# Substitutions in an antibody Fv against a Persicobacteraceae carrier domain

The starting design was an antibody Fv modelled against a carrier domain-containing protein from Persicobacteraceae. It sat over the end of the target's last helix and the C-terminal tail that follows.

Target: MSPYYEKIKSILVGLKVAEDTIRPEADLINDLGLSSVDVVDLIFSIEAAYDLKIPEEEIHNLLTIKDLEAYIKNNVSLYHREH

Starting Fv: VH: QVQLPESGPRLVKPSETLSLTCSVSGESISSDDYLYTWIRQHPGKGLEWIGNIIDEELPNYSPSLKTRLTISIDTSKNQFYLRLNSATAADTAVYYCARLGGDYDLSSGPTAPDVVWGQGTTVTVSS VL: DIVMTQSPLSLPVTPGEPASISCRSSQSLLLSNGNSPLDWYLQKPGQSPQLLIYLASNRYSGVPDRFSGSGSGTYFTLKISRVEAEDVGVYYCMQSLQGRLTFGQGTKVEIK

Structure prediction before any mutation:
């Protein structure tokens, strides 16, 4: 699994999501059970970890863990890419 | 030394597809360490980012071009590609491929990026 | 998108003169570690762009020490302490804060 996936997983465990429900295809609301507040907290944690600012219009398209991972990979700074 | 020669037809007719290949020599394509990038430059104008690709599933495209644009990668041939459909005279430019990024050593602070540009290839879209 | 604005767009110089080029971004490029991912490129006539300065102030390998970069956040400067004939070309700033890279318009440096 990529370092971006592992970071997202770590944040979700901190939000009390059951680790056995965490998989790339999992829907943030329907599969992981996140509230609106939980999603905001997840987005803020990702933004802080990767020095990102995710536009609100993009957030509507980030439905799964896989969507989040792809967004991060495509948008992080050249100088902030993980290996 | 890593080199990125561009290749493809230099003359493209309007409405046809502009297709270019960037061949990566000297190192294998590494999908998670680098942005494999296309940049173009219209005659007498500045540099315009077209898009990049990290791996076979993660292309990123300029919004103005994305409806006509495909960037793809073939790790077995060590190449990445540009396809721009429905070419017009406005697509006449010098096209560069570039490899940007590389390993980042967090223990020693900011590290120089690993940057390689191709020599560029002129593509003319004309009847 | 982050808009990069360079000034001046044309800079005629006499060899031995200093040169200064500015670049402004439409939003802060400052990372949490204090670095600003603003890079300077030179495109010499007939050549591909070549990296001069990375992270606002660091000279890339092989770049002469007459080139220096400074600035942070939204305003950046490239200085050439004494322009040489080989320094002619177009200078570009580029932001690499986001995955969608953007360039300034370019500053053409030429011998008058």
């Amino acid at each position: 699994m990529s370092p971006y996936y592992e970071k997202i997983k770590s944040i979700l465990v901190g939000l009390k999501v059951a680790e056995d429900t965490i998989r790339p295809e999992a829907d943030l609301i329907n599969d992981l059970g996140l509230s609106s507040v939980d999603v905001v907290d997840l987005i803020f944690s990702i933004e802080a970890a990767y020095d990102l600012k995710i536009p609100e219009e993009e957030i509507h398209n980030l439905l799964t863990i896989k969507d989040l991972e792809a967004y991060i990979k495509n948008n992080v700074s050249l100088y902030h890419r993980e290996h | 030394q890593v080199q990125l020669p561009e290749s493809g037809p230099r003359l493209v007719k309007p409405s046809e597809t502009l297709s270019l290949t960037c061949s990566v020599s000297g190192e294998s394509i590494s999908s998670d360490d680098y942005l494999y990038t296309w940049i173009r430059q219209h005659p007498g104008k500045g540099l315009e980012w077209i898009g990049n690709i990290i791996d076979e599933e993660l292309p990123n495209y300029s919004p103005s071009l994305k409806t006509r644009l495909t960037i793809s990668i073939d790790t077995s041939k060590n190449q990445f590609y540009l396809r721009l459909n429905s070419a017009t005279a406005a697509d006449t430019a010098v096209y560069y491929c570039a490899r940007l990024g590389g390993d980042y050593d967090l223990s020693s602070g900011p590290t120089a990026p690993d940057v390689v540009w191709g020599q560029g290839t002129t593509v003319t879209v004309s009847s | 998108d982050i808009v990069m604005t360079q000034s001046p767009l044309s800079l005629p110089v006499t060899p031995g003169e200093p040169a200064s080029i500015s670049c402004r971004s439409s939003q802060s490029l400052l990372l949490s570690n204090g670095n600003s991912p603003l890079d300077w490129y030179l495109q010499k006539p007939g050549q591909s762009p070549q990296l001069l300065i990375y992270l606002a102030s660091n000279r890339y390998s092989g770049v002469p020490d007459r080139f220096s970069g400074s600035g942070s956040g939204t305003y950046f400067t490239l200085k050439i302490s004494r322009v040489e004939a080989e320094d002619v070309g177009v200078y570009y700033c580029m932001q690499s804060l986001q995955g969608r890279l953007t360039f300034g318009q370019g500053t053409k440096v030429e011998i008058k």

The heavy chain met target K73 and N74 on the helix and reached along the tail to L78, R81 and H83. Light CDR-L3 hydrogen-bonded to the tail's backbone, CDR-L1 held target D51 in a nearby loop, and both chains surrounded target Y79.

Numbering is sequential along each chain, and binder residues are labelled heavy or light. All structures and binding effects were computed, and none was measured.

## Heavy N60→D and light L31→R

Heavy N60 lay against target N74 and hydrogen-bonded to its backbone, while light L31 rested on target D51. This pair weakened predicted affinity relative to the starting design.

The mutant could not be placed reliably, so its contacts are unknown. One possible cost is that aspartate cannot donate a hydrogen bond as asparagine does.

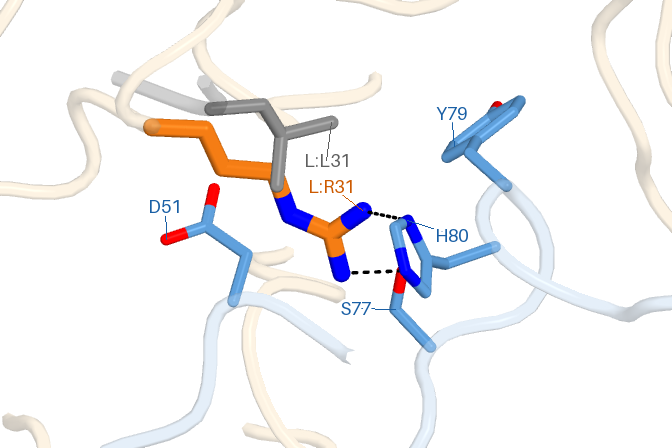
Light L31→R near target D51, S77, Y79 and H80, with the old side chain gray, the new one orange and target residues blue. These views use one predicted model apiece and draw its polar contacts as dashes; some don't hold up in repeat predictions, and the text doesn't count them.

## Heavy D32→N and heavy L100→N

Heavy D32 formed a salt bridge with target K73, and heavy L100 packed against target L78. Per the model, these substitutions probably lowered affinity.

Heavy N32 made no lasting contact, and heavy N60 lost its packing on target N74. Heavy N100 still reached target L78, but offered a polar amide to a hydrophobic side chain. Either that mismatch or the missing charge could have been responsible.

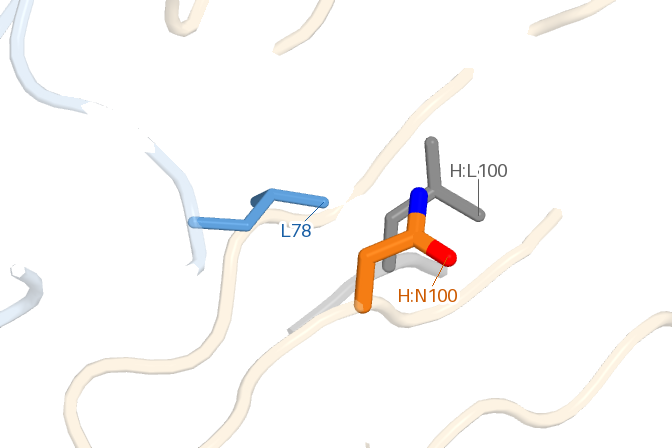
Heavy L100→N beside target L78.

## Heavy L100→N and light S96→G

Both original residues touched target L78, and the backbone of light S96 also hydrogen-bonded to target S77 and L78. The predicted effect on binding, judged against the starting design, was a reduction.

Light G96 kept the backbone bonds but lost the packing, and heavy N100 only grazed target L78. Stripping nonpolar contact from that leucine was the likely cost.

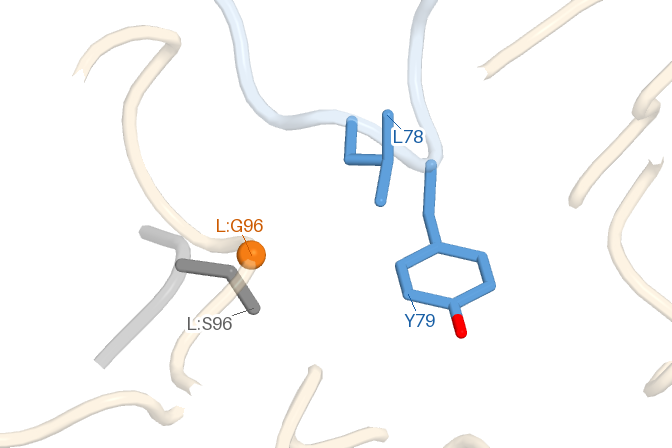
Light S96→G beside target L78 and Y79.

## Light S32→R and light Y54→H

Light S32 hydrogen-bonded to target D51 through both backbone and side chain, while light Y54, a framework residue, leaned on target Y79. With both substitutions in place, modelled binding fell.

Light R32 gained a salt bridge to target D51, but light H54 scarcely reached target Y79. The new charge pair may not have repaid the loss of the serine's hydroxyl bond and the aromatic packing.

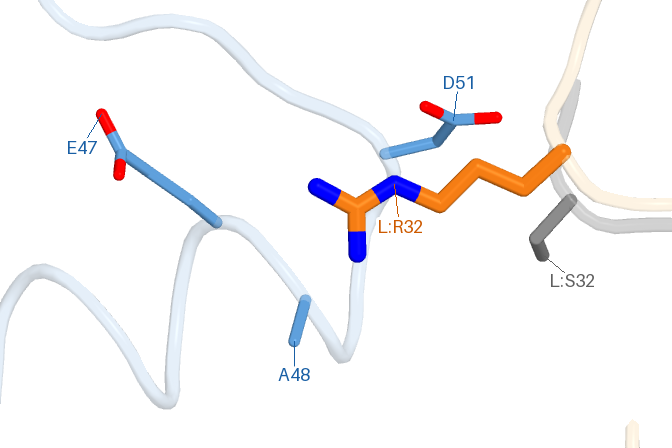
Light S32→R near target E47, A48 and D51.

## Light L55→V and light L97→Y

Light L55 contacted target Y79, and light L97 shared a backbone hydrogen bond with target S77. This pair tended to leave predicted binding alone, and it was not kept.

Light V55 still met target Y79, and light S96 now did too. Light Y97 lost the backbone bond and only brushed target D51, N75, V76 and S77. Small gains and losses may have cancelled.

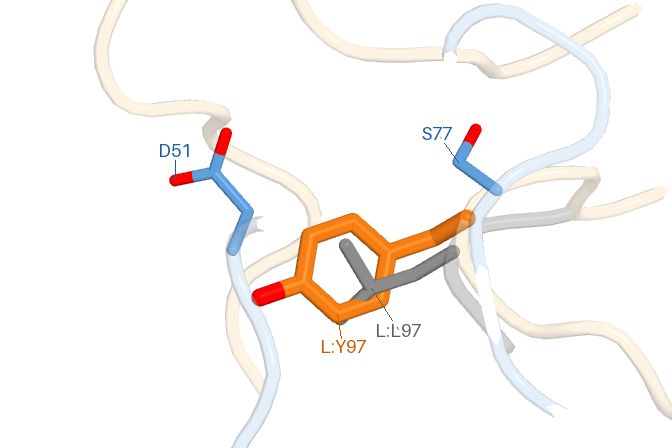
Light L97→Y near target D51 and S77.

## Light S32→G and light D39→G

Light S32 held target D51, while light D39 both touched and hydrogen-bonded to target Y79. With these substitutions, the complex was expected to form far less readily.

No dependable binding geometry emerged. Glycine removes the hydrogen-bonding side chains and adds flexibility, so it plausibly loosened the hold on both target residues.

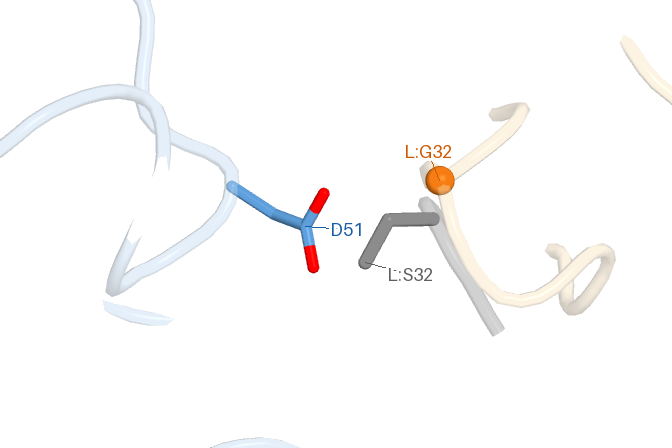
Light S32→G near target D51, with the mutant laid onto the earlier design's pose.

## Heavy I54→S and heavy Y104→E

Heavy I54 lay against target K73 and R81, and heavy Y104 against target Y79. The substitutions left predicted affinity about as it was, so the starting design stayed.

Heavy S54 still touched target K73 and added hydrogen bonding to N74, while heavy E104 had no stable partner. Heavy D33 picked up a hydrogen bond to target Y4 and a salt bridge to R81. These polar gains may have offset the lost packing.

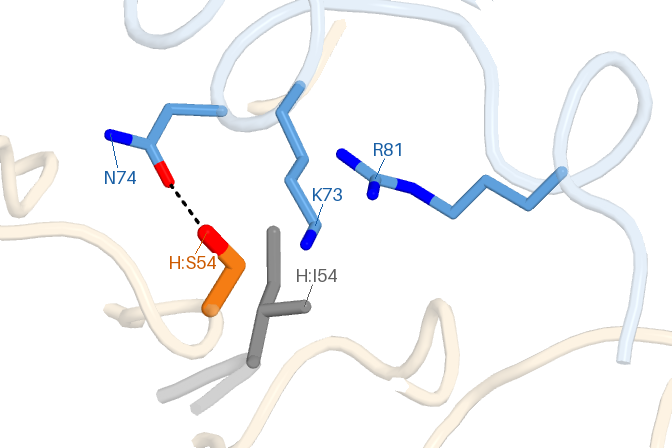
Heavy I54→S near target K73, N74 and R81.

## Heavy Y104→I and light S32→P

Heavy Y104 flanked target Y79, and light S32 hydrogen-bonded to target D51. According to the model, the pair probably lowered affinity sharply.

The mutant's placement was too uncertain to read contacts from. Proline lacks both a backbone NH and a hydroxyl, which makes it a reasonable suspect, although the isoleucine may also have contributed.

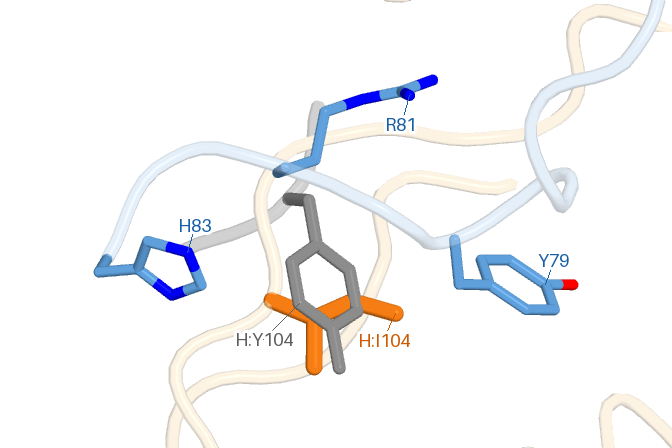
Heavy Y104→I near target Y79, R81 and H83.

## Heavy E57→N and light S96→A

Heavy E57 had no consistent target contact, whereas light S96 bonded to target S77 and L78 through its backbone and packed against L78. Judged against the starting design, the computed effect on binding was an improvement. This mutant became the best design so far.

Light A96 preserved those interactions and added packing on target Y79, while heavy N57 found no steady partner. A methyl group probably suits this hydrophobic spot, consistent with the packing lost with glycine, but neither substitution was tested alone.

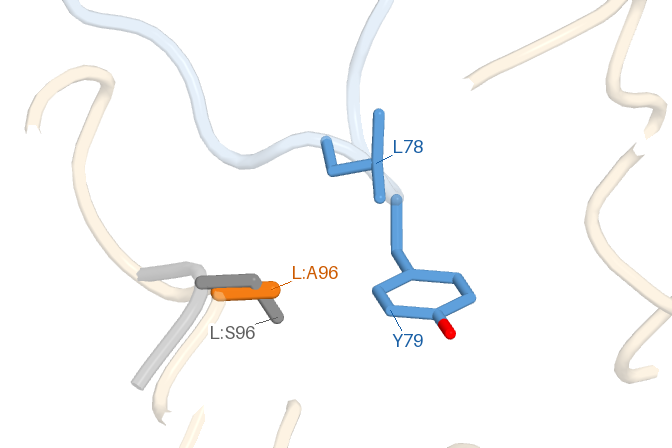
Light S96→A beside target L78 and Y79.

## Heavy L58→P and heavy G102→S

Heavy L58 rested on target A70 and K73, and heavy G102 made no regular contact. With the pair in place, predicted binding rose, and both substitutions were carried forward.

The backbone of heavy P58 hydrogen-bonded to target N74, while heavy S102 skimmed the tail. Heavy D33 gave up its bond to target H83 and engaged Y4 and R81, though heavy L35 and Y104 lost some packing. Proline may have favored a CDR-H2 shape that fits the helix, but the serine could share the credit.

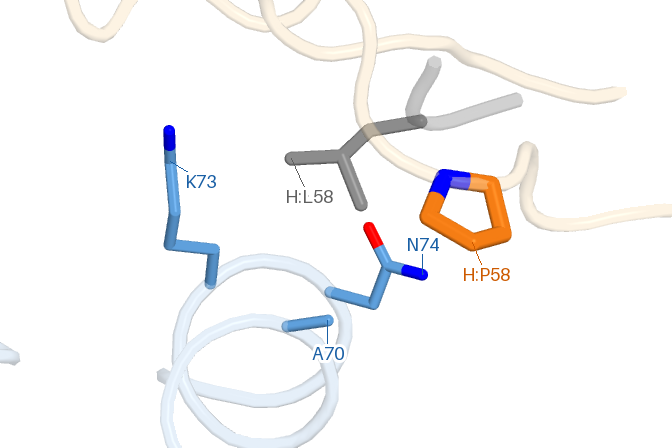
Heavy L58→P near target A70, K73 and N74.

## Heavy D103→N and light D39→F

In the best design so far, heavy D103 had no persistent contact, and light D39 still hydrogen-bonded to target Y79. This combination tended to worsen modelled binding greatly.

Both new side chains packed against target Y79, but the hydrogen bond was gone, and heavy D33 let go of target Y4. Together with the earlier glycine at light 39, this suggests that the tyrosine needs a polar partner as well as packing.

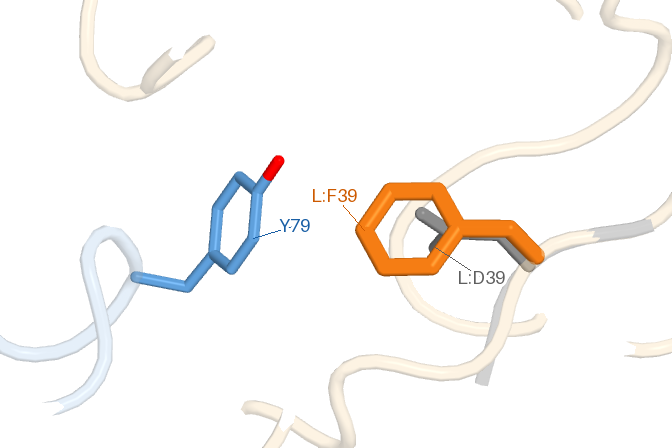
Light D39→F beside target Y79, with the old binder laid onto the new pose.

## Heavy N57→E and light L31→F

By now heavy N57 touched target A70 and K73 and hydrogen-bonded to N74 and the A70 backbone. Light L31 remained on target D51. After these substitutions, the complex was predicted to form less readily.

Heavy E57 traded the hydrogen bonds for a salt bridge to target K73. Light F31 spread onto target S77, Y79 and H80, but light A96 and L97 lost their backbone pairing with the tail. The larger ring may have nudged the tail out of register.

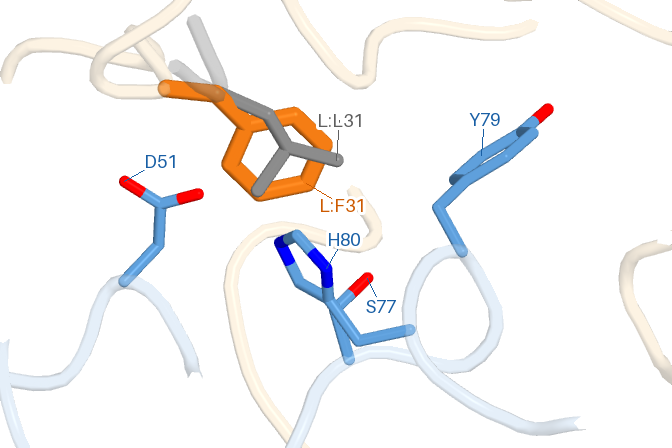
Light L31→F near target D51, S77, Y79 and H80.

## Heavy T111→V and light L31→Y

Heavy T111 only brushed target Y79, and light L31 sat against target D51. The pair greatly weakened predicted affinity.

Heavy V111 remained peripheral. Light Y31 added a hydrogen bond to target H80, yet heavy D33 lost its salt bridge to target R81 and its packing on Y4. Extra bulk at light 31 may again have shifted the tail at the expense of other contacts.

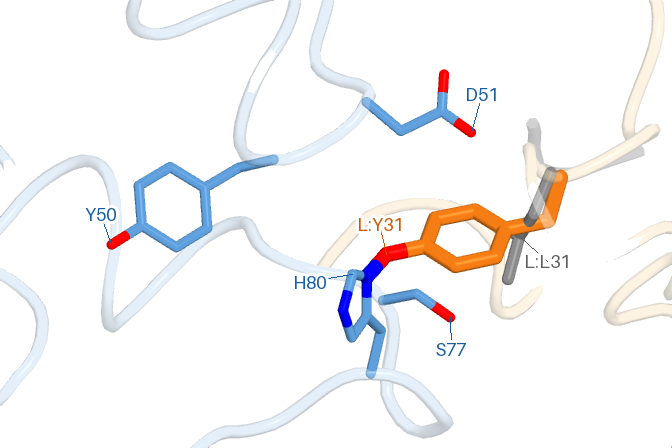
Light L31→Y near target Y50, D51, S77 and H80.

## Heavy T111→Q and light G99→A

Heavy T111 lay at the edge of target Y79, and light G99 shared a backbone hydrogen bond with target N75. Per the model, these substitutions probably boosted affinity, and both were kept.

Light A99 packed against target N75 in place of that bond, while heavy Q111 still hardly touched the target. Heavy D32 gained a backbone hydrogen bond to target K73, and heavy D33 bonded to the backbone of target E82. A small reseating of the Fv is plausible, but the local contacts do not explain the gain.

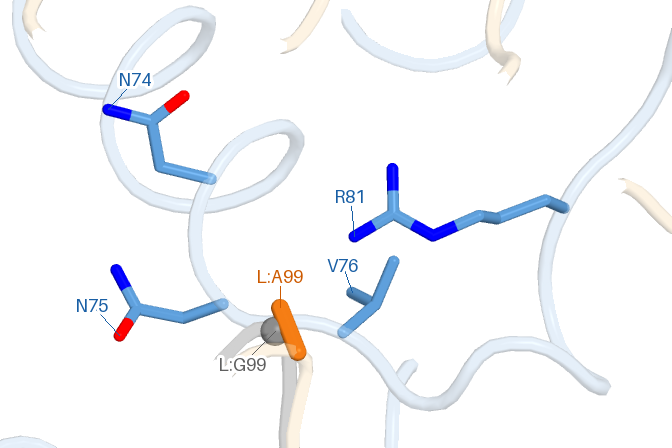
Light G99→A near target N74, N75, V76 and R81.

## Heavy D33→I and light Q98→N

Heavy D33 now formed a salt bridge with target R81, hydrogen-bonded to Y4 and the E82 backbone, and touched K73. Light Q98 grazed target N75 and V76. This pair tended to make computed binding much worse than in the best design so far.

Heavy I33 merely rested on target E82 and H83, and light N98 stayed marginal. Losing the aspartate's polar network was the likeliest cause, despite new packing by heavy Y104.

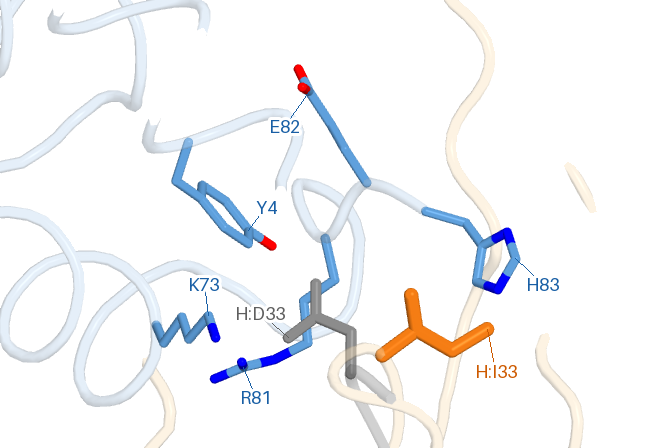
Heavy D33→I near target Y4, K73, R81, E82 and H83.

## Heavy N60→F and heavy S102→N

Heavy N60 hydrogen-bonded to the backbone of target N74, and heavy S102 had settled against target Y79. With these substitutions, the complex was expected to form much less readily.

Heavy F60 touched target N74 without the hydrogen bond, and heavy N102 left target Y79 and bonded through its backbone to H83. Heavy D32 and D33 also lost contacts. Like the earlier aspartate, phenylalanine lacks a side-chain donor, which may be what heavy 60 requires.

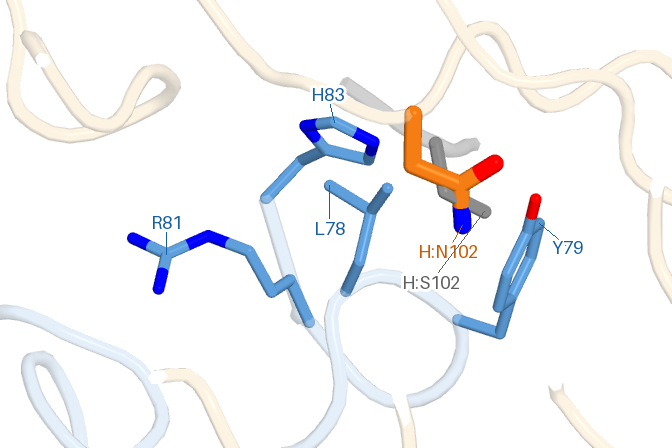
Heavy S102→N near target L78, Y79, R81 and H83.

## The final design and what the predictions favor

The best design overall carried heavy E57→N, L58→P, G102→S and T111→Q with light S96→A and G99→A. Its predicted binding was far better than the starting design's, and its interface was modelled with confidence.

Final Fv: VH: QVQLPESGPRLVKPSETLSLTCSVSGESISSDDYLYTWIRQHPGKGLEWIGNIIDENPPNYSPSLKTRLTISIDTSKNQFYLRLNSATAADTAVYYCARLGSDYDLSSGPQAPDVVWGQGTTVTVSS VL: DIVMTQSPLSLPVTPGEPASISCRSSQSLLLSNGNSPLDWYLQKPGQSPQLLIYLASNRYSGVPDRFSGSGSGTYFTLKISRVEAEDVGVYYCMQALQARLTFGQGTKVEIK

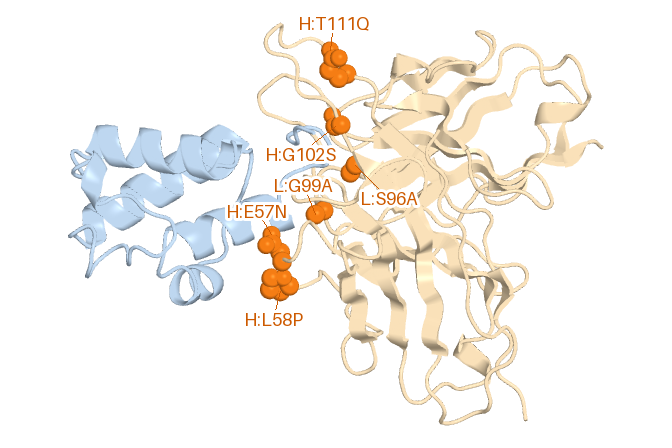
The whole final complex, with the target pale blue, the binder pale orange and side chains that differ from the start as orange spheres.

Because substitutions came in pairs, preferences at single positions remain inferences. Around target L78 and Y79, the predictions favored nonpolar packing from heavy L100 and P113 and light P37, Y54, L55 and A96, with light D39 as the tyrosine's hydrogen-bond partner. They also favored keeping CDR-L3 paired with the tail's backbone, and light L31 and S32 beside target D51.

On the helix, the favored arrangement put acidic heavy D55 against target K73, with the amides of heavy N57 and N60 and the backbone of heavy P58 bonding to target N74. A carboxylate at heavy 33 tied together target Y4, R81 and E82.

The predictions argued against larger residues at light 31, replacing the serine at light 32, and asparagine at heavy 100. They most strongly disfavored mutants that put glycine or proline at light 32, or gave up the hydrogen-bonding side chain at light 39, heavy 33 or heavy 60 for a hydrophobic one.